# Design review: a two-helix minibinder against the PIG-L domain-containing protein

The target is the PIG-L domain-containing protein from Actinomycetes.

Target sequence: MVTSSILLTVMAHPDDAELWAGGAIARHVQTGGSATVAVTKHDPIRASEATNGAQILGADIYLDDELTPATISTLLTEVRPDIVITHSTDDIHPEHRQCAERVLAALPDIVITTGHPSRVYHCDSYNNLDQHGKPLHLPTIIDITDQWPTKTAALKAHTSQPIVNHFGPMSETLSRLHGMRIGTTHAEAFRPLPVLGRLPATESL

Starting binder sequence: MDGWDEFSDEELDEIAEHFFDYLDEMQEGFLENNKDKLSEEEIESLKELVEEAKEHEIRAIKFMKEKNKAKKS

Computed backbone of the complex, before any changes:
Amino acid sequence: MVTSSILLTVMAHPDDAELWAGGAIARHVQTGGSATVAVTKHDPIRASEATNGAQILGADIYLDDELTPATISTLLTEVRPDIVITHSTDDIHPEHRQCAERVLAALPDIVITTGHPSRVYHCDSYNNLDQHGKPLHLPTIIDITDQWPTKTAALKAHTSQPIVNHFGPMSETLSRLHGMRIGTTHAEAFRPLPVLGRLPATESL
Amino acid sequence: MDGWDEFSDEELDEIAEHFFDYLDEMQEGFLENNKDKLSEEEIESLKELVEEAKEHEIRAIKFMKEKNKAKKS
């Protein structure tokens, strides 16, 4: 029996997965993996938008009223992801930092118990800035040029949010800036974290 | 704009200023390190991208300030 590699994104709000990892998610699915997007439900309109966005990326959706430490532990246990992406603990947005802190706090016991995940990454933040106004150090750069149309479509599923006028242009700017770092048109960038004291062996997601 | 209403107008301005400084420093550093490898068109494209990014941020900050003001009323 052949099993696909499982990517889980755990992020604070509807639209975050598409913004920070939509290209990487789409690429993972298109190369034979499976993906789950976990975000807060927020409200029925935002929940519907998140469901539509995940579907466009080819990912399953997990929604909850709040991503509490207990919820995150259950999610990690039930999904058994090989790869986890979450926000940076230095993200400019305090709710992103809280989400990241909860994920990181849950991971040691889950990894010990289940053997998963083996790879964990922080994603980008608003305009690539940390909470002190400095650029985030994101050394894992993923070419998403072929997935850019899919990421854009998934972002646009969030019609209640200022995607077209603000977050979409930001996403295009950041993707082109990261793309320049590896000589491609569009890229997304991440920071690998140690899992039980070890960094991932691969330079790619 | 989830949770951005916790930022004051002054904090939003500071975020924009940090981004502008980052863009200027990145542009300067990238051009210095890669000037021999880039065509004139590629150099101009980078400069245009940086200016577009600044213009987008100005509009986004204005939008956030106006949205935050409406919430306080």
């Amino acid at each position: 029996m052949v099993t696909s590699s499982i990517l889980l994104t755990v992020m604070a709000h509807p639209d975050d997965a598409e913004l920070w990892a939509g290209g990487a998610i789409a690429r993972h699915v298109q190369t034979g993996g499976s993906a789950t997007v976990a975000v807060t439900k927020h409200d029925p309109i935002r929940a519907s938008e998140a469901t539509n966005g995940a579907q466009i990326l080819g990912a399953d959706i997990y929604l909850d009223d709040e991503l509490t430490p207990a919820t995150i532990s259950t999610l990690l246990t039930e999904v058994r992801p090989d790869i986890v992406i979450t926000h940076s603990t230095d993200d400019i947005h305090p709710e992103h930092r809280q989400c990241a802190e909860r994920v990181l706090a849950a991971l040691p016991d889950i990894v010990i118990t289940t053997g998963h995940p083996s790879r964990v990454y922080h994603c980008d933040s608003y305009n690539n800035l940390d909470q002190h106004g400095k650029p985030l150090h994101l050394p894992t750069i993923i070419d998403i040029t072929d997935q850019w149309p899919t990421k854009t479509a998934a972002l646009k599923a969030h019609t209640s949010q200022p995607i077209v006028n603000h977050f979409g242009p930001m996403s295009e700017t950041l993707s082109r800036l990261h793309g320049m770092r590896i000589g491609t048109t569009h890229a997304e960038a991440f920071r690998p974290l140690p899992v039980l004291g070890r960094l991932p062996a691969t330079e790619s997601l | 704009m989830d949770g951005w209403d916790e930022f004051s107008d002054e904090e939003l301005d500071e975020i924009a200023e940090h981004f502008f400084d980052y863009l200027d420093e990145m542009q300067e550093g990238f051009l210095e390190n890669n000037k021999d490898k880039l065509s004139e068109e590629e150099i101009e494209s980078l400069k245009e991208l940086v200016e577009e990014a600044k213009e987008h941020e100005i509009r986004a900050i204005k939008f956030m300030k106006e949205k935050n003001k409406a919430k306080k009323s």

Every structure and every binding outcome described here was computed; none was measured in the laboratory.

## From the N-terminal loop to the middle of helix 2

Consider D2E + L46M + R59M. Relative to the working design, here still the starting sequence, the predicted affinity of the binder for the target was lowered. D2 sits in the binder's N-terminal loop, where it hydrogen-bonded to target H42 and formed a salt bridge with target R46. E2 kept both and also packed against H42. In helix 2, M46 still lay against target M180, as L46 had, and position 59 made only slight contact with target H166 before and after. The contacts do not explain the loss, and the three mutations cannot be separated. The starting sequence was kept.

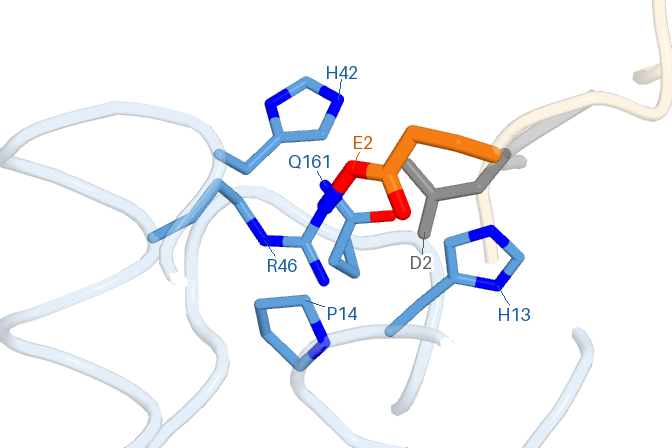
Close-up of D2E, with the old side chain in gray, the new one in orange and target residues H13, P14, H42, R46 and Q161 in blue. Dashes in these pictures mark polar contacts in a single prediction; the discussion ignores those that don't recur across predictions.

Now, when it comes to H56V, binding to the target was predicted to get better. Position 56 is in helix 2, facing target P169, and both side chains packed there. Valine is nonpolar and probably suits a proline surface better than the more polar histidine. Elsewhere, binder W4 gained contact with target F167 and L23 with L177, while M26 moved from L177 to M180 and M64 lost Y126. V56 became part of the working design.

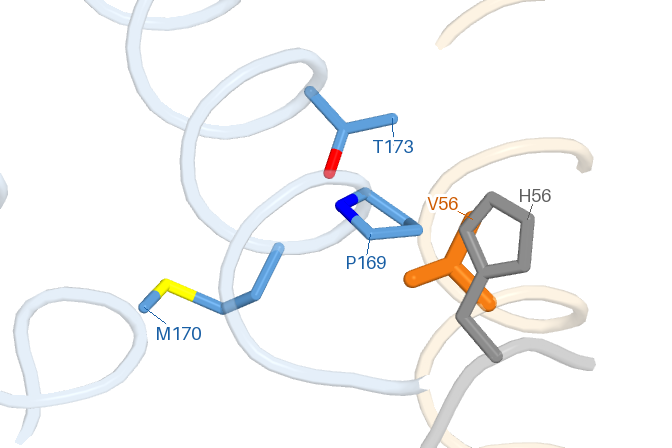
Close-up of H56V beside target residues P169, M170 and T173.

## The hydrophobic faces of both helices

Bottom line on F19M + F30H + L49M: much poorer predicted binding. In the working design, F19 and F30 on helix 1 packed against target N127 and M180, and L49 on helix 2 packed against T173, R176 and L177. The variant gave no reliable bound arrangement, so its new contacts cannot be read. F30H put a more polar side chain where a phenylalanine had met methionine, which may have hurt, but no single mutation can be blamed. The working design stayed as it was.

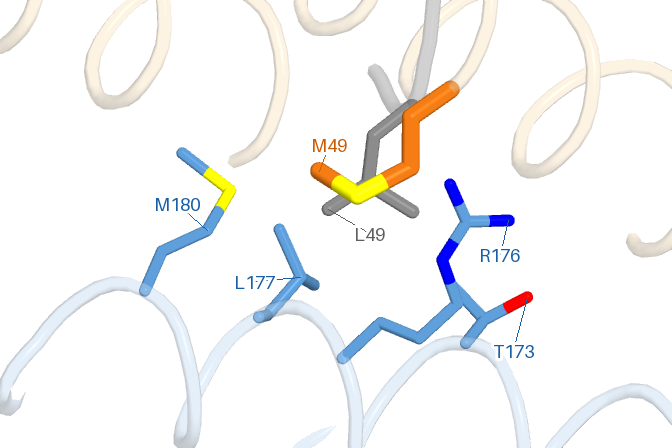
Close-up of L49M beside target residues T173, R176, L177 and M180.

Consider A53Y. Relative to the working design, the predicted affinity was lowered. A53 lies midway along helix 2 and had only grazed target T173 and L177. Y53 reached much further, packing on N127, T173, L174 and L177 and hydrogen-bonding to N127. Yet binder I15 and E57 both lost their packing on target Y126, and L23 lost L177. A plausible reading is that the bulky tyrosine cost more in neighboring contacts than it earned. Alanine was retained.

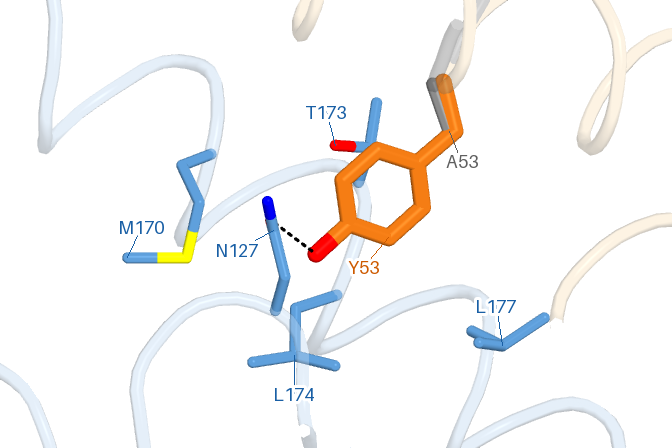
Close-up of A53Y beside target residues N127, M170, T173, L174 and L177.

Now, when it comes to M26F, predicted binding stayed about where it was. This helix 1 position had packed on target M180; phenylalanine packed on L177 and R181 instead. Both side chains are large and nonpolar, so one set of contacts may simply have replaced another of similar worth. M26 remained in the working design.

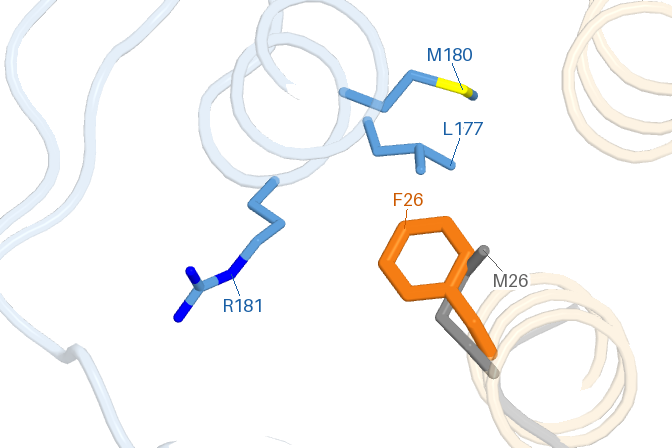
Close-up of M26F beside target residues L177, M180 and R181.

Bottom line on A53E + E57D + A60M: much poorer predicted binding. All three positions are on helix 2. Before the change, E57 hydrogen-bonded to target Y126 and N127, A60 packed on H166, and A53 made slight contact with T173 and L177. The model could not place this variant on the target with confidence, so there are no dependable new contacts to compare. Aspartate keeps glutamate's charge but is shorter, and may not have reached the same partners; the effect of each mutation remains unresolved. None was carried forward.

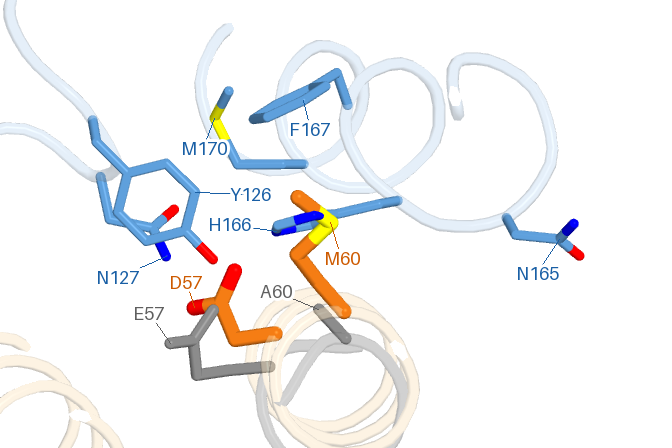
Close-up of A60M and E57D, with the variant laid onto the earlier design's pose, beside target residues Y126, N127, N165, H166, F167 and M170.

## Position 26 and the lower half of helix 2

Consider M26F + A60I + M64L. Relative to the working design, the predicted affinity was raised. I60 packed on target Y126, H166, F167 and M170, where A60 had met only H166. F26 packed on L177, M180 and R181, while L64 gave up H166 for a light touch on F167. Binder V56 also gained M170 and L49 gained M180, though W4 lost I92 and H93. The larger nonpolar side chain at 60 may have helped fill this surface, but A60I was not tested alone. All three mutations entered the working design.

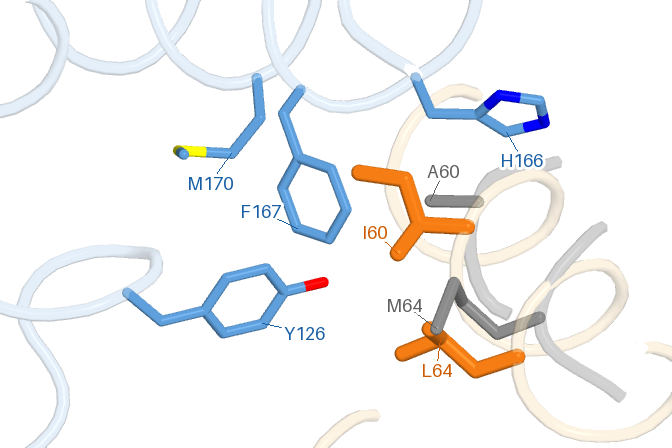
Close-up of A60I and M64L beside target residues Y126, H166, F167 and M170.

Now, when it comes to F26L, predicted binding stayed about where it was. The smaller leucine only brushed target L177, losing the packing on M180 and R181. In the loop, W4 regained H93, but D2 lost the hydrogen bond from its backbone to H93. Position 26 seems to accept nonpolar side chains of different sizes. F26 was kept.

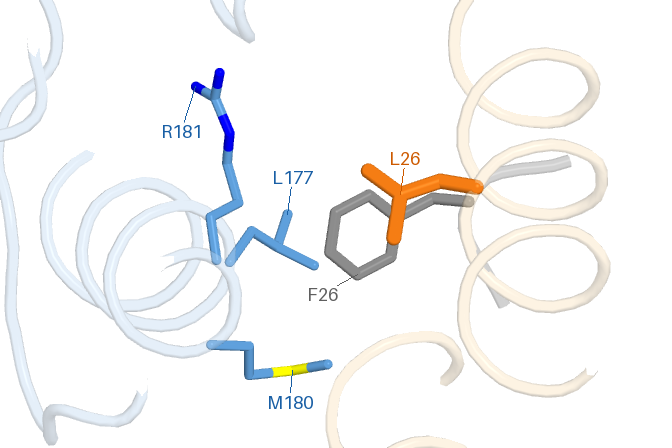
Close-up of F26L beside target residues L177, M180 and R181.

## The middle of the two helices

Bottom line on H18D: predicted binding essentially unaffected. H18, on helix 1, packed against target G133, and D18 did the same. Glycine has no side chain to offer a charged partner, which may be why the added negative charge made little difference. The working design kept H18.

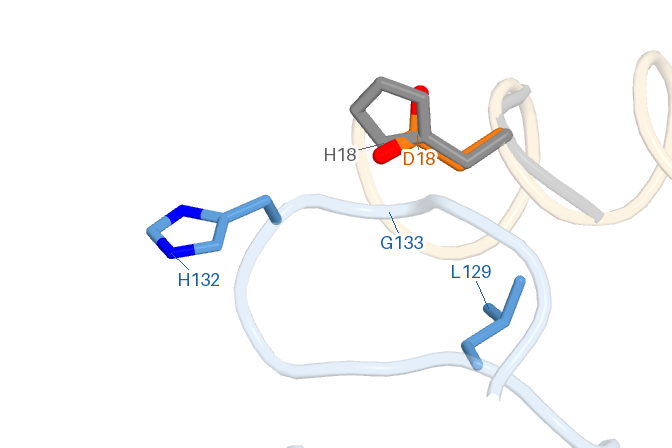
Close-up of H18D beside target residues L129, H132 and G133.

Consider A53Y, now tried alongside F26, I60 and L64. Relative to the working design, the predicted affinity was neither raised nor lowered appreciably. Y53 again hydrogen-bonded to target N127 and packed on N127, T173 and L174. This time I15 and E57 kept their packing on Y126, although R59 lost its side-chain hydrogen bond to the backbone of N165. The surroundings probably influence how well tyrosine is tolerated here. A53 stayed.

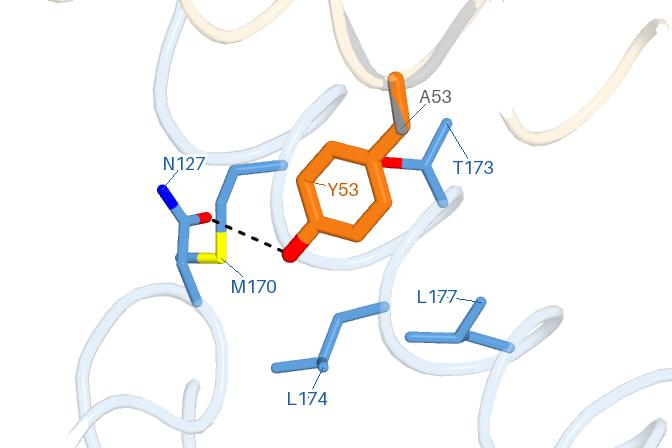
Close-up of A53Y beside target residues N127, M170, T173, L174 and L177.

Now, when it comes to H18N, predicted binding stayed about where it was. The polar, uncharged asparagine packed on target G133 just as histidine had. W4 gained H93 while D2 lost its backbone hydrogen bond to that residue. This position appears to make few chemical demands, and H18 was left in place.

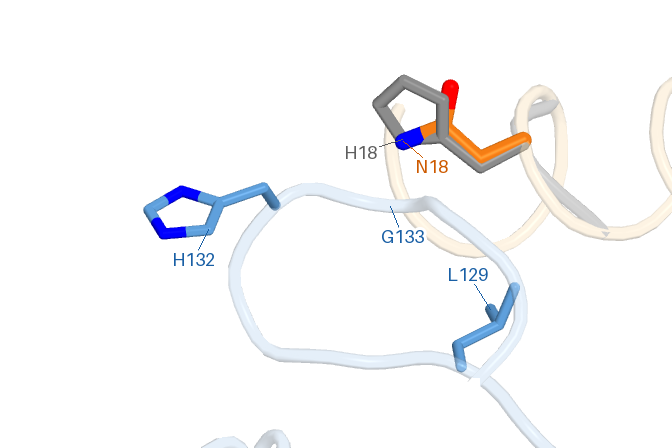
Close-up of H18N beside target residues L129, H132 and G133.

## The N-terminal loop and the helices behind it

Bottom line on M1V + F19L + L46K: much poorer predicted binding. At the start of the loop, M1 had packed on target D15, L19 and F167. V1 kept F167, lost L19, packed on Y126 and P162, and made backbone hydrogen bonds to D15 and Q161. L19 still packed on N127, and K46 still packed on M180. Placing a charged lysine against methionine is a likely weakness, but the combination does not isolate it. The previous side chains were retained.

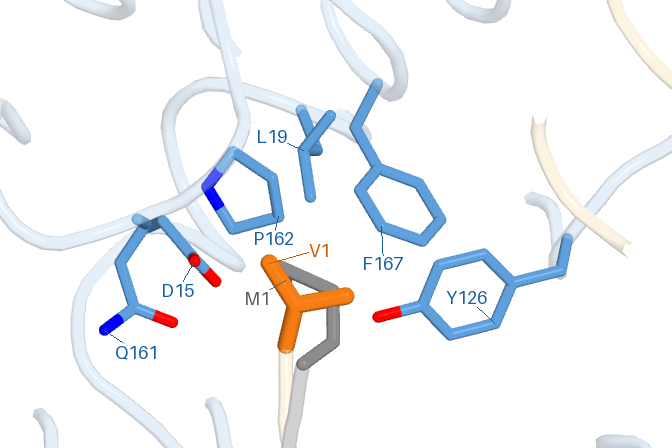
Close-up of M1V beside target residues D15, L19, Y126, Q161, P162 and F167.

Consider R59I. Relative to the working design, the predicted affinity was neither raised nor lowered appreciably. On helix 2, the R59 side chain had hydrogen-bonded to the backbone of target N165; I59 merely skimmed N165 and H166. That hydrogen bond was probably worth little overall. R59 remained.

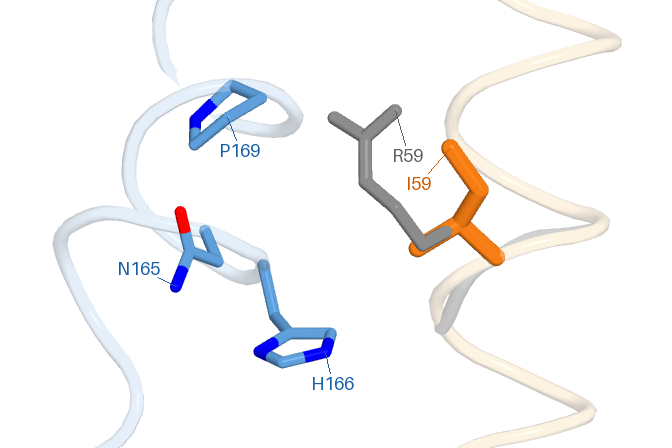
Close-up of R59I beside target residues N165, H166 and P169.

Now, when it comes to I61V, predicted binding stayed about where it was. I61, also on helix 2, had only grazed target Y126, and the slightly smaller V61 made no steady contact. With so little contact to lose, a small effect is unsurprising. I61 was kept.

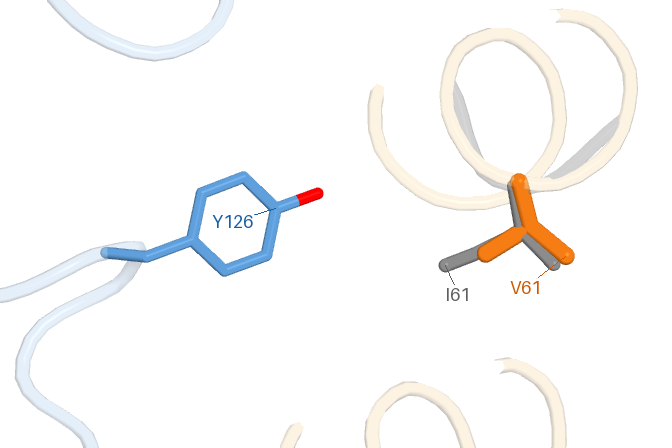
Close-up of I61V beside target residue Y126.

Bottom line on D2S + H18L + E57I: much poorer predicted binding. S2 lost the salt bridge with target R46 and the hydrogen bonds to H42 and H93, leaving only a faint touch on H93. I57 packed on N127 but lost E57's hydrogen bonds to Y126 and N127, while L18 still packed on G133. Losing charged and polar partners at both 2 and 57 probably contributed, though their shares are unknown. The working design was unchanged.

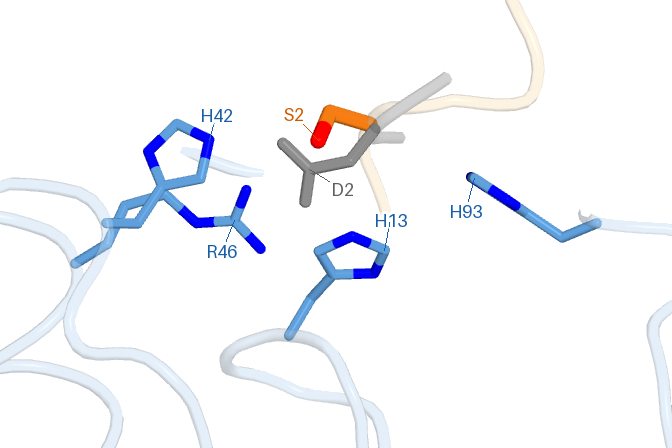
Close-up of D2S beside target residues H13, H42, R46 and H93.

## The charged and polar side of helix 2

Consider E52R. Relative to the working design, the predicted affinity was neither raised nor lowered appreciably. E52 had formed a salt bridge with target R176 while sitting near the like-charged E172. R52 paired with E172 instead, and both side chains packed on T173. One salt bridge seems to have stood in for the other. E52 was retained.

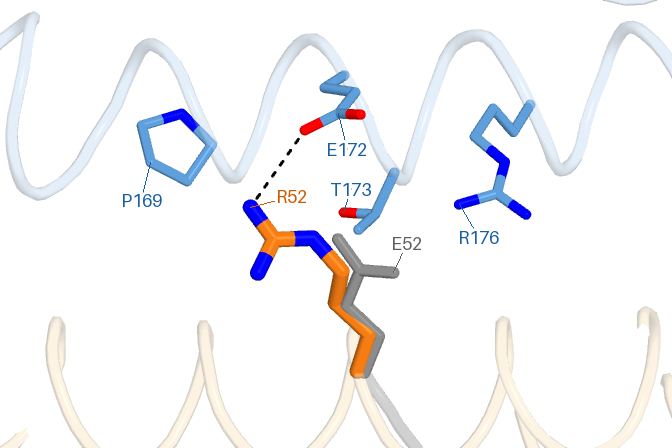
Close-up of E52R beside target residues P169, E172, T173 and R176.

Now, when it comes to E57K, binding to the target was predicted to get worse. K57 packed on target N127 but lost E57's hydrogen bonds to Y126 and N127 and its packing on Y126. W4 also lost F167, I15 lost Y126, and L49 lost M180. Lysine's opposite charge probably does not suit the partners that glutamate held. E57 was kept.

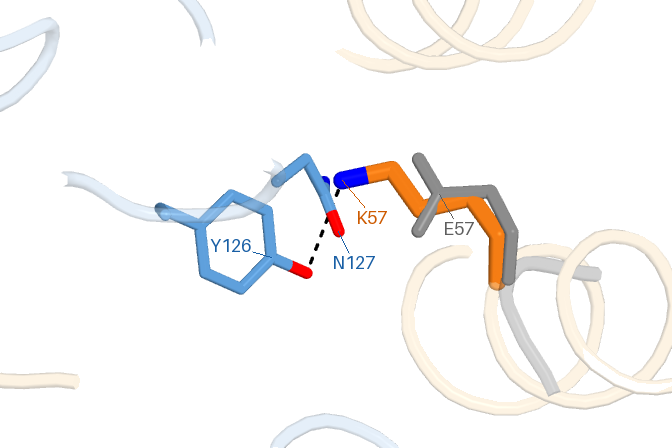
Close-up of E57K beside target residues Y126 and N127.

The overall best was therefore the variant carrying H56V + M26F + A60I + M64L, predicted to bind better than the starting sequence.

Final binder sequence: MDGWDEFSDEELDEIAEHFFDYLDEFQEGFLENNKDKLSEEEIESLKELVEEAKEVEIRIIKFLKEKNKAKKS

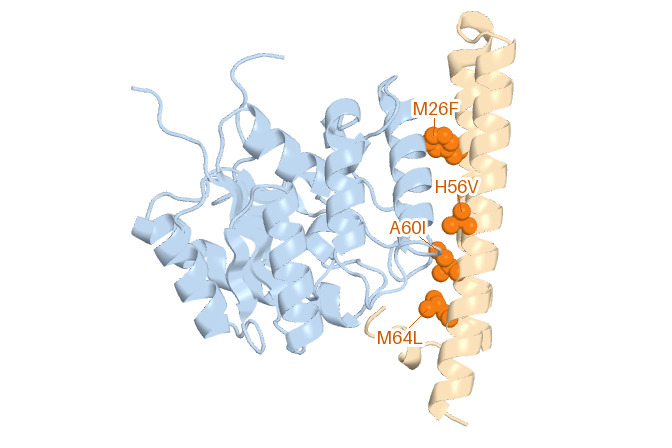
The whole final complex, with the target in pale blue, the binder in pale orange and the side chains that differ from the start as orange spheres.

## What this target wants from a binder

The predictions favor a nonpolar helix 2 surface against target P169, M170, H166 and F167. Valine at 56 has the clearest support, because it was tested alone. Isoleucine at 60 is promising, but its gain came together with changes at 26 and 64. At 26, methionine, phenylalanine and leucine all look usable against the L177 and M180 region.

E57 is the polar position to protect. Lysine there was predicted to weaken binding on its own, and aspartate and isoleucine appeared only in combinations that did much worse. D2, with its links to H42 and R46, is also worth keeping, though neither replacement was tested alone.

Positions 18, 59 and 61 tolerated the single changes tried, and 52 accepted either charge when a salt bridge was available. Tyrosine at 53 offered no predicted gain in either setting, so small alanine is the safer choice. Keep leucine at 46 and be wary of lysine against M180. Treat F19, F30 and L49 cautiously too: their replacements appeared only in combinations that fared much worse, so their individual importance remains open.